# Nanobody replacements against Algiphilus succinate dehydrogenase assembly factor 2

Target sequence: MRRYTGRMTDTSIPRELRWRLRRGMKELDLVLTRWAEDCYAEASDESRQAFHALLDQEDPDLWSWLMGYRPPPPGVIADMIDDLRRYR

Starting nanobody (VHH): EVQLLESGGGEVQPGGSLRLSCAASGFTISDDVTSWYRQAPGKQREWVSTILSGGDTFYAESVKGRFTISRDNAKNTLYLQMSSLRAEDTAVYYCAKLDLAFIVFNEDAASWGQGTLVTVKP

A model of the two together, with the target as the first chain:
Amino acid sequence: MRRYTGRMTDTSIPRELRWRLRRGMKELDLVLTRWAEDCYAEASDESRQAFHALLDQEDPDLWSWLMGYRPPPPGVIADMIDDLRRYR
Amino acid sequence: EVQLLESGGGEVQPGGSLRLSCAASGFTISDDVTSWYRQAPGKQREWVSTILSGGDTFYAESVKGRFTISRDNAKNTLYLQMSSLRAEDTAVYYCAKLDLAFIVFNEDAASWGQGTLVTVKP
């Protein structure tokens, strides 16, 4: 399964969240923004909070966890990484 | 058409050094994610190192401090400088262009070169 940048504007996510998705690492911003645009509005409160907790982490850690280079910390971060990796 | 051509492999003694090159065509190397992988005989291909479009670099734990990924954007070429080589570094080394726009985290969608053999003699 694949995603590409041809989607129409999605207004289902808060402006504050969109601002937090501008992290400066292009590849990471793409992955995080794609999930947020497609999934955030329909996510449970727990999943939304887990996503915000993920956004508090350092960019090199996020990338390493997403690519599978290192395991993420167990708990809500690991669950969210699993969700991001499964999203296709 | 995307093409990747690895070179620079060969035989070395333990503790030796090699520099691998990957000449890229059909895309601009600084616009994409490019990586080195390796595959020892009878083993699964394993990730070695990645450089992102912005220049951030990542390394497998087994090669940190010994290998350096870099690129020359004017030559559209990716490099892997290998030092302090060990017998367990013996493998065919591949360069790859990852396509995050199509398949997130799926190496099967990557564009691959043909590989260059590195042999570290005991």
């Amino acid at each position: 399964m694949r995603r590409y940048t041809g989607r129409m504007t999605d207004t289902s996510i808060p402006r504050e969240l969109r601002w937090r998705l501008r992290r400066g690492m292009k590849e990471l911003d793409l992955v995080l923004t794609r999930w947020a645009e497609d999934c955030y509005a329909e996510a449970s409160d727990e999943s939304r909070q887990a996503f915000h907790a993920l956004l508090d982490q350092e960019d090199p850690d996020l990338w390493s966890w997403l690519m599978g280079y290192r395991p993420p910390p167990p708990g809500v971060i690991a669950d969210m990484i699993d969700d991001l990796r499964r999203y296709r | 058409e995307v093409q990747l051509l690895e070179s620079g492999g060969g035989e070395v003694q333990p503790g030796g050094s090699l520099r691998l090159s990957c000449a890229a065509s059909g895309f601009t190397i600084s616009d994409d994610v490019t990586s080195w992988y390796r595959q020892a005989p009878g083993k699964q291909r394993e990730w070695v190192s990645t450089i992102l479009s912005g220049g951030d670099t990542f390394y497998a734990e087994s090669v940190k401090g010994r290998f350096t990924i870099s690129r020359d954007n004017a030559k559209n070429t990716l490099y892997l400088q290998m030092s302090s080589l060990r017998a367990e570094d013996t493998a065919v080394y591949y360069c790859a262009k990852l396509d995050l726009a199509f398949i997130v985290f799926n190496e099967d969608a990557a564009s691959w070169g043909q590989g260059t053999l590195v042999t570290v003699k005991p």

The site on this assembly factor combined helical residues K26, E27, R34, D59, P60, W63, S64 and M67 with loop residues G24, M25, Y69 and R88. Numbering ran sequentially along each chain, without an antibody scheme. All structures and outcomes were computed predictions, untested by experiment. Each design was built on and compared with the parent sequence, the best one up to that point.

## CDR2 and its flanking loops

With T50V in the binder, the complex was predicted to be less stable. T50 had hydrogen-bonded to target Y69, whereas valine, lacking a hydroxyl, only rested against it. Binder W47 gained a hydrogen bond to the same tyrosine, apparently without making up the loss.

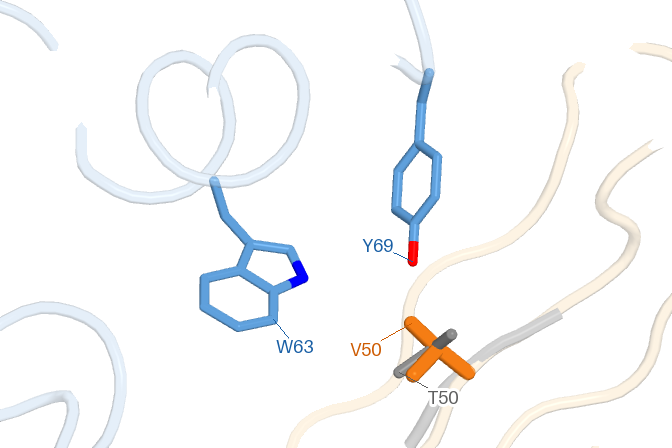
T50V beside target W63 and Y69, with the old side chain gray, the new one orange and target residues blue. The close-ups each come from a single predicted structure, whose polar contacts are dashed; the text counts only contacts that most of the models share.

Evaluated next, D31S+F58Y+F105N was predicted to bind more weakly than the parent sequence. S31 kept the backbone hydrogen bond to target K26, and Y58 still lay against target P60, W63 and Y69. F105 had covered target L66, M67 and R85, but asparagine only grazed R85. That lost nonpolar contact was a plausible cause, though it was not isolated.

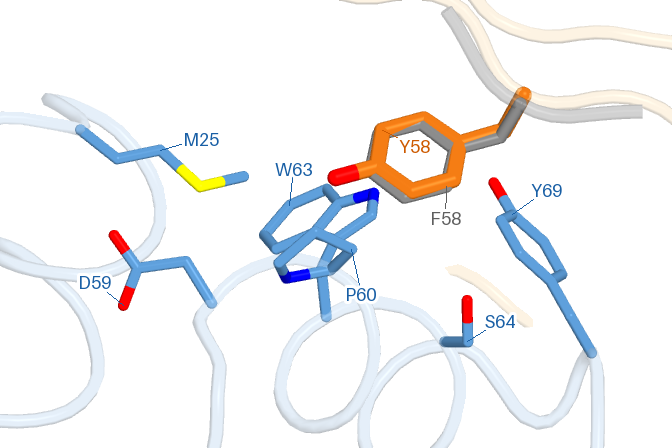
F58Y among target M25, D59, P60, W63, S64 and Y69.

Engineered into the parent sequence, S53D+L100D+F105P greatly loosened predicted binding. S53 had hydrogen-bonded to target E27, L100 had leaned on target E27 and W63, and F105 had supplied an aromatic contact. The altered binder could not be placed reliably. Aspartates near a glutamate may have been repelled, and proline may have constrained CDR3.

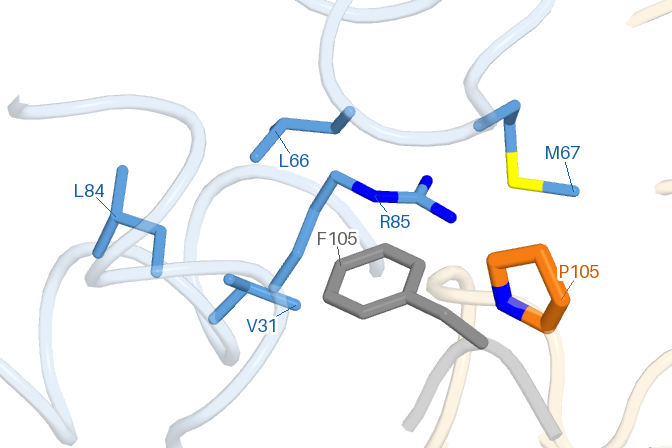
F105P with target V31, L66, M67, L84 and R85.

D32Y+F58L+F102L made the modelled binder stickier toward the target and became the parent sequence. Y32 skimmed target K26 and E27, L58 kept target P60 but left W63 and Y69, and position 102 had no lasting contact before or after. The binder shifted: V33 gained a backbone hydrogen bond to target E27 and contact with target W63, Y37 hydrogen-bonded to target Y69, and S53 lost its bonds to target E27. The new seating may have supplied the gain, but no single replacement could be credited.

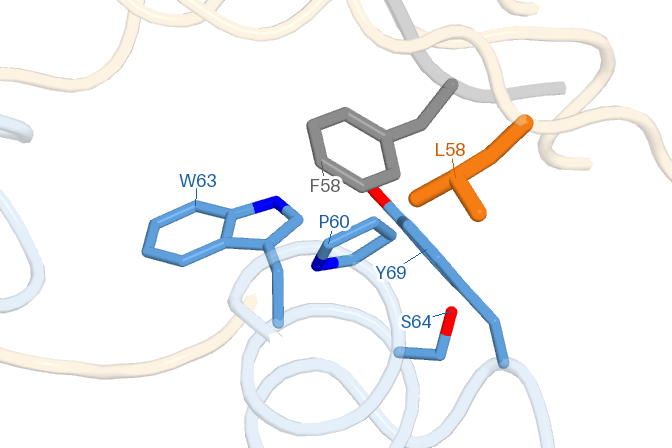
F58L beside target P60, W63, S64 and Y69.

Once the binder acquired D31S+D56R+F105N, the computed complex was far less stable. D31 had been peripheral, D56 had rested on target P60, and F105 had spanned target V31, L66, M67 and R85. No dependable arrangement emerged, so the charge reversal and the lost ring both remained possible causes.

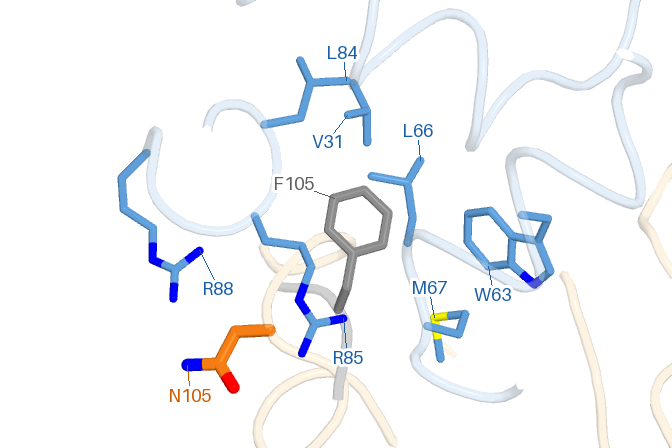
F105N with target V31, W63, L66, M67, L84, R85 and R88.

## CDR1 near target K26 and E27

On evaluation, D31I+Y32D+F105Y had weaker predicted binding than the parent sequence. Position 31 stayed marginal. D32 formed a salt bridge with target K26 but sat close to the like charge of target E27, a possible penalty. Y105 exchanged the old nonpolar patch for hydrogen bonds and packing with target R34 and R88. Other CDR2 and CDR3 contacts also rearranged, leaving the cause unresolved.

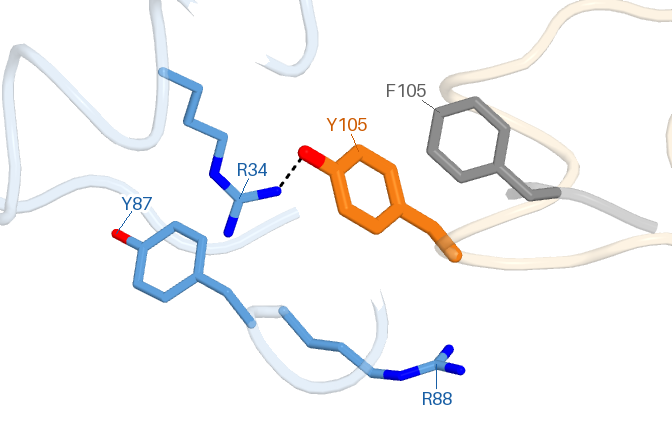
F105Y near target R34, Y87 and R88, with the old binder overlaid on the new pose.

Introduced alone, Y32R tightened predicted binding and was carried forward into the parent sequence. Tyrosine had only brushed target K26 and E27, while the long, positive arginine formed a salt bridge with E27. Complementing that glutamate was the likely benefit, consistent with the poorer result of the design containing Y32D.

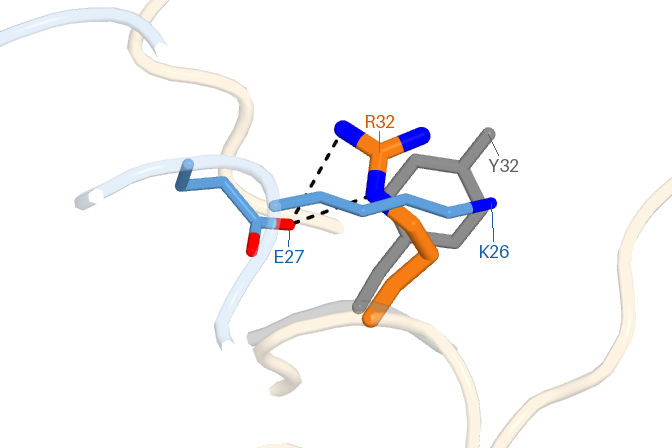
Y32R beside target K26 and E27.

V33I left the modelled binder less sticky. Isoleucine kept valine's contacts with target M25, E27 and W63, including the backbone hydrogen bond to E27, but binder Y37 lost its hydrogen bond to target Y69. The extra carbon may have nudged a snug interface out of alignment.

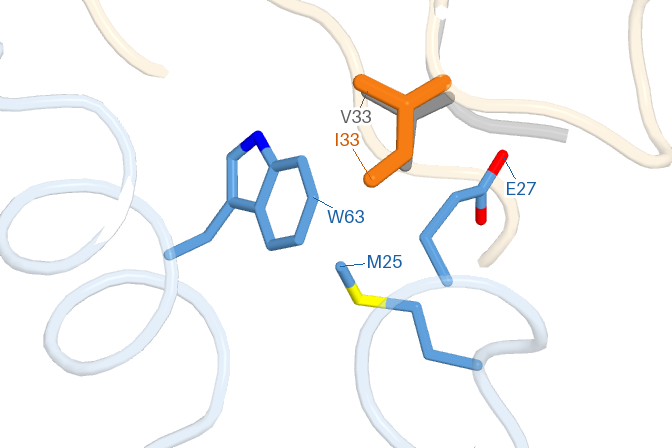
V33I against target M25, E27 and W63.

## Around target W63 and Y69

With L52F+L98W+F105W, the complex was expected to be less stable. F52 kept target M25, P60 and W63 but lost D59. W98 reached target E27, W63 and M67, where leucine had hardly made contact. F105 only grazed target R34 in this parent sequence, whereas W105 covered target V31, W63, L66, M67 and R85 and hydrogen-bonded to the backbone of target L84. Broader contact thus did not ensure a better design.

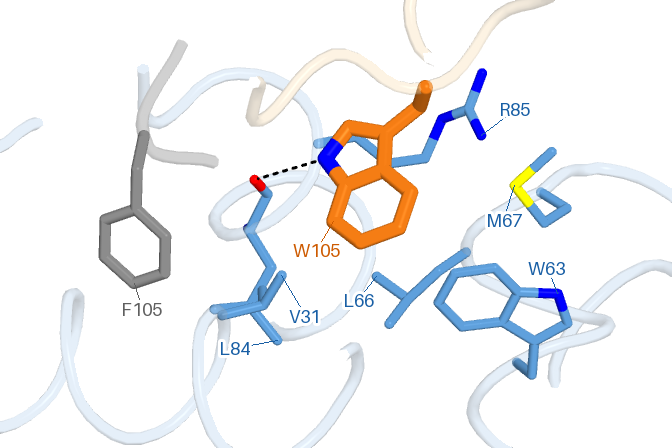
F105W among target V31, W63, L66, M67, L84 and R85, with the old binder overlaid on the new pose.

The S35G design was computed to bind far more weakly than the parent sequence. Serine had lightly touched target Y69, glycine made no lasting contact, and CDR3 picked up contacts with target L66, R85 and R88. These changes did not explain so large a drop. Glycine may have made the support for CDR1 too flexible.

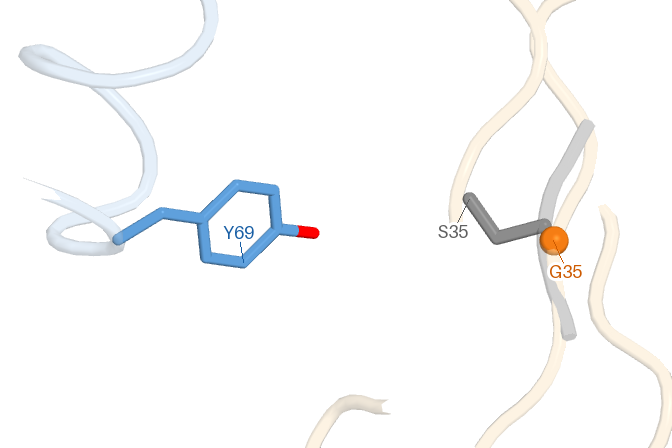
S35G near target Y69.

Placed in the parent sequence by itself, L52F sharply loosened predicted binding. Leucine had fitted against target M25, D59, P60 and W63, and phenylalanine retained only M25 and W63. The binder also lost the R32 salt bridge, V33's contact with target M25 and D56's with target P60. The rigid ring probably fitted poorly, and may also have burdened L52F+L98W+F105W.

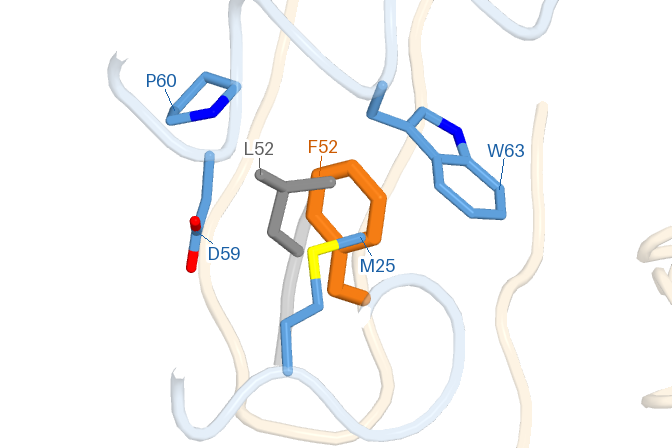
L52F among target M25, D59, P60 and W63.

## CDR3 and the edges of the site

L100R rendered the binder much less sticky in the prediction. Leucine had lain against target E27, but arginine ended up near the positive target K26, and binder V33 lost contact with target M25. Repulsion was a likely cause, suggesting that a positive charge here needed precise placement.

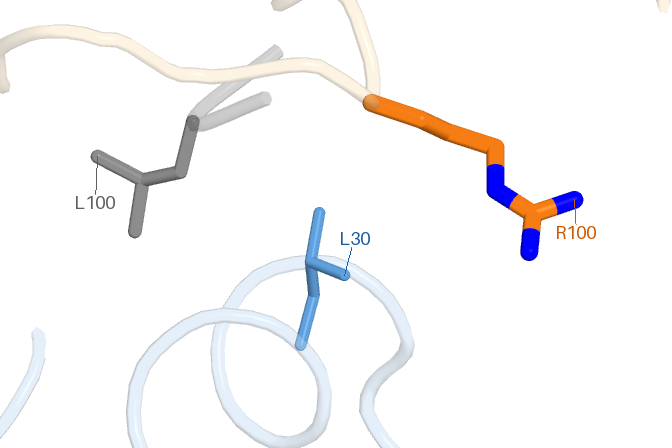
L100R near target L30, with the old binder overlaid on the new pose.

Given V104D, the computed complex was about as stable as before, and the parent sequence was retained. Valine and aspartate both merely skirted target R88, so the opposite charges yielded no salt bridge.

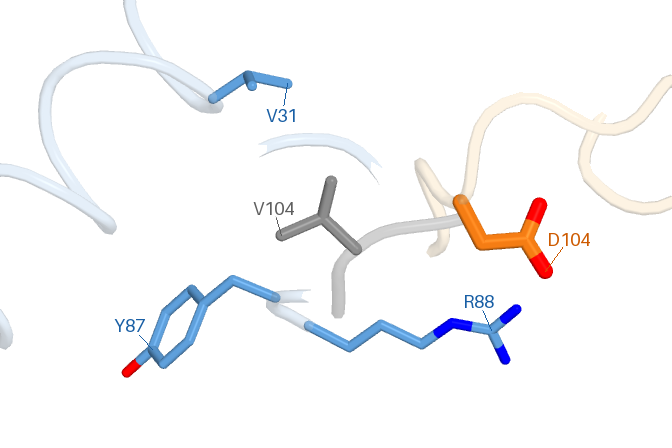
V104D with target V31, Y87 and R88.

Evaluated alone, F105Y was predicted to bind about as strongly as the parent sequence and was not kept. Both rings grazed target R34, and tyrosine also brushed target R88. The added hydroxyl seemed to have little to do at this edge.

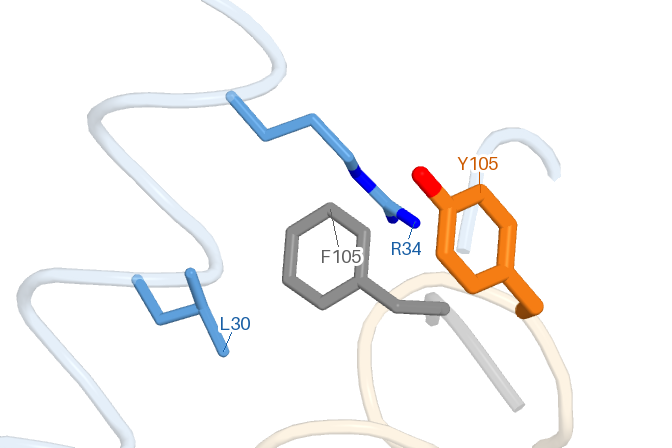
F105Y beside target L30 and R34.

Built into the parent sequence, V104I loosened modelled binding. A glancing contact with target R88 gave way to an equally faint one with target Y87, which did not account for the decline.

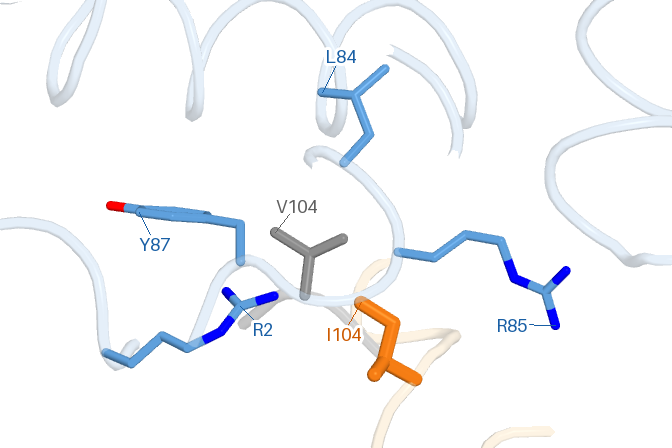
V104I near target R2, L84, R85 and Y87, with the old binder overlaid on the new pose.

R32W+L52D+V104W made the binder far less sticky by prediction. W32 lost the salt bridge and found no stable partner. D52 kept target M25 and hydrogen-bonded to the backbone of target K26, but left target D59, P60 and W63 and approached the negative E27. W104 settled against target V31, L66 and R85. The binder shifted, gaining contacts through Y37, W47 and T50 while losing some through V33 and D56. Poorer charge pairing and lost packing were plausible causes, though the replacements were not separated.

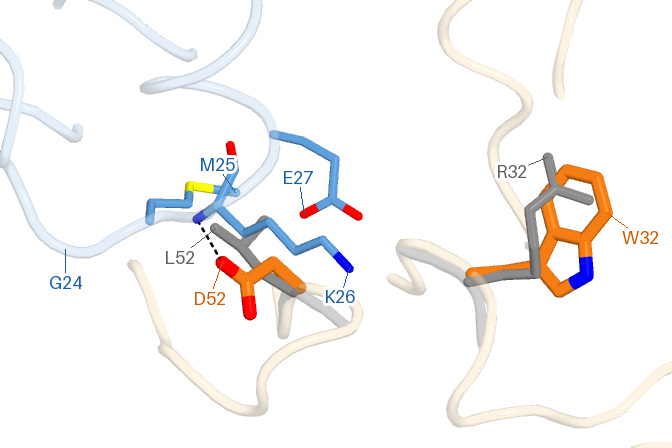
L52D and R32W by target G24, M25, K26 and E27, with the old binder overlaid on the new pose.

## The whole interface

The best design carried D32R+F58L+F102L relative to the start. It was predicted to bind better than the starting nanobody, with a confidently modelled interface.

Final sequence: EVQLLESGGGEVQPGGSLRLSCAASGFTISDRVTSWYRQAPGKQREWVSTILSGGDTLYAESVKGRFTISRDNAKNTLYLQMSSLRAEDTAVYYCAKLDLALIVFNEDAASWGQGTLVTVKP

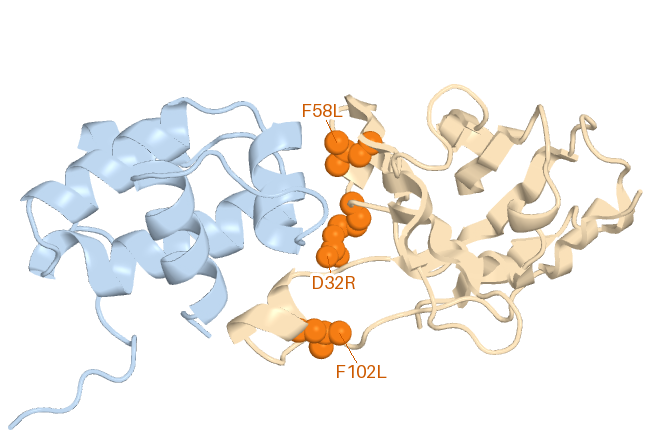
The whole final complex, with the target pale blue, the binder pale orange and side chains that differ from the start as orange spheres.

The predictions favored an interface carried by CDR1, CDR2 and the adjoining framework. Binder position 32 was best served by arginine, paired with target E27. Modestly sized aliphatic side chains, V33 and L52, suited the surface around target M25 and W63, while binder D56 and L58 covered target P60. Binder Y37 and W47 supplied aromatic side chains able to hydrogen-bond to target Y69. Keeping binder S35 and the uncharged L100 was also favored.

The predictions disfavored extra bulk at binder positions 33 and 52, glycine at 35, arginine at 100 and, less certainly, acidic groups near target E27. At the periphery, V104D and F105Y were tolerated without gain, while V104I was harmful. Overall, a close fit and a well-placed charge were favored over added contact area.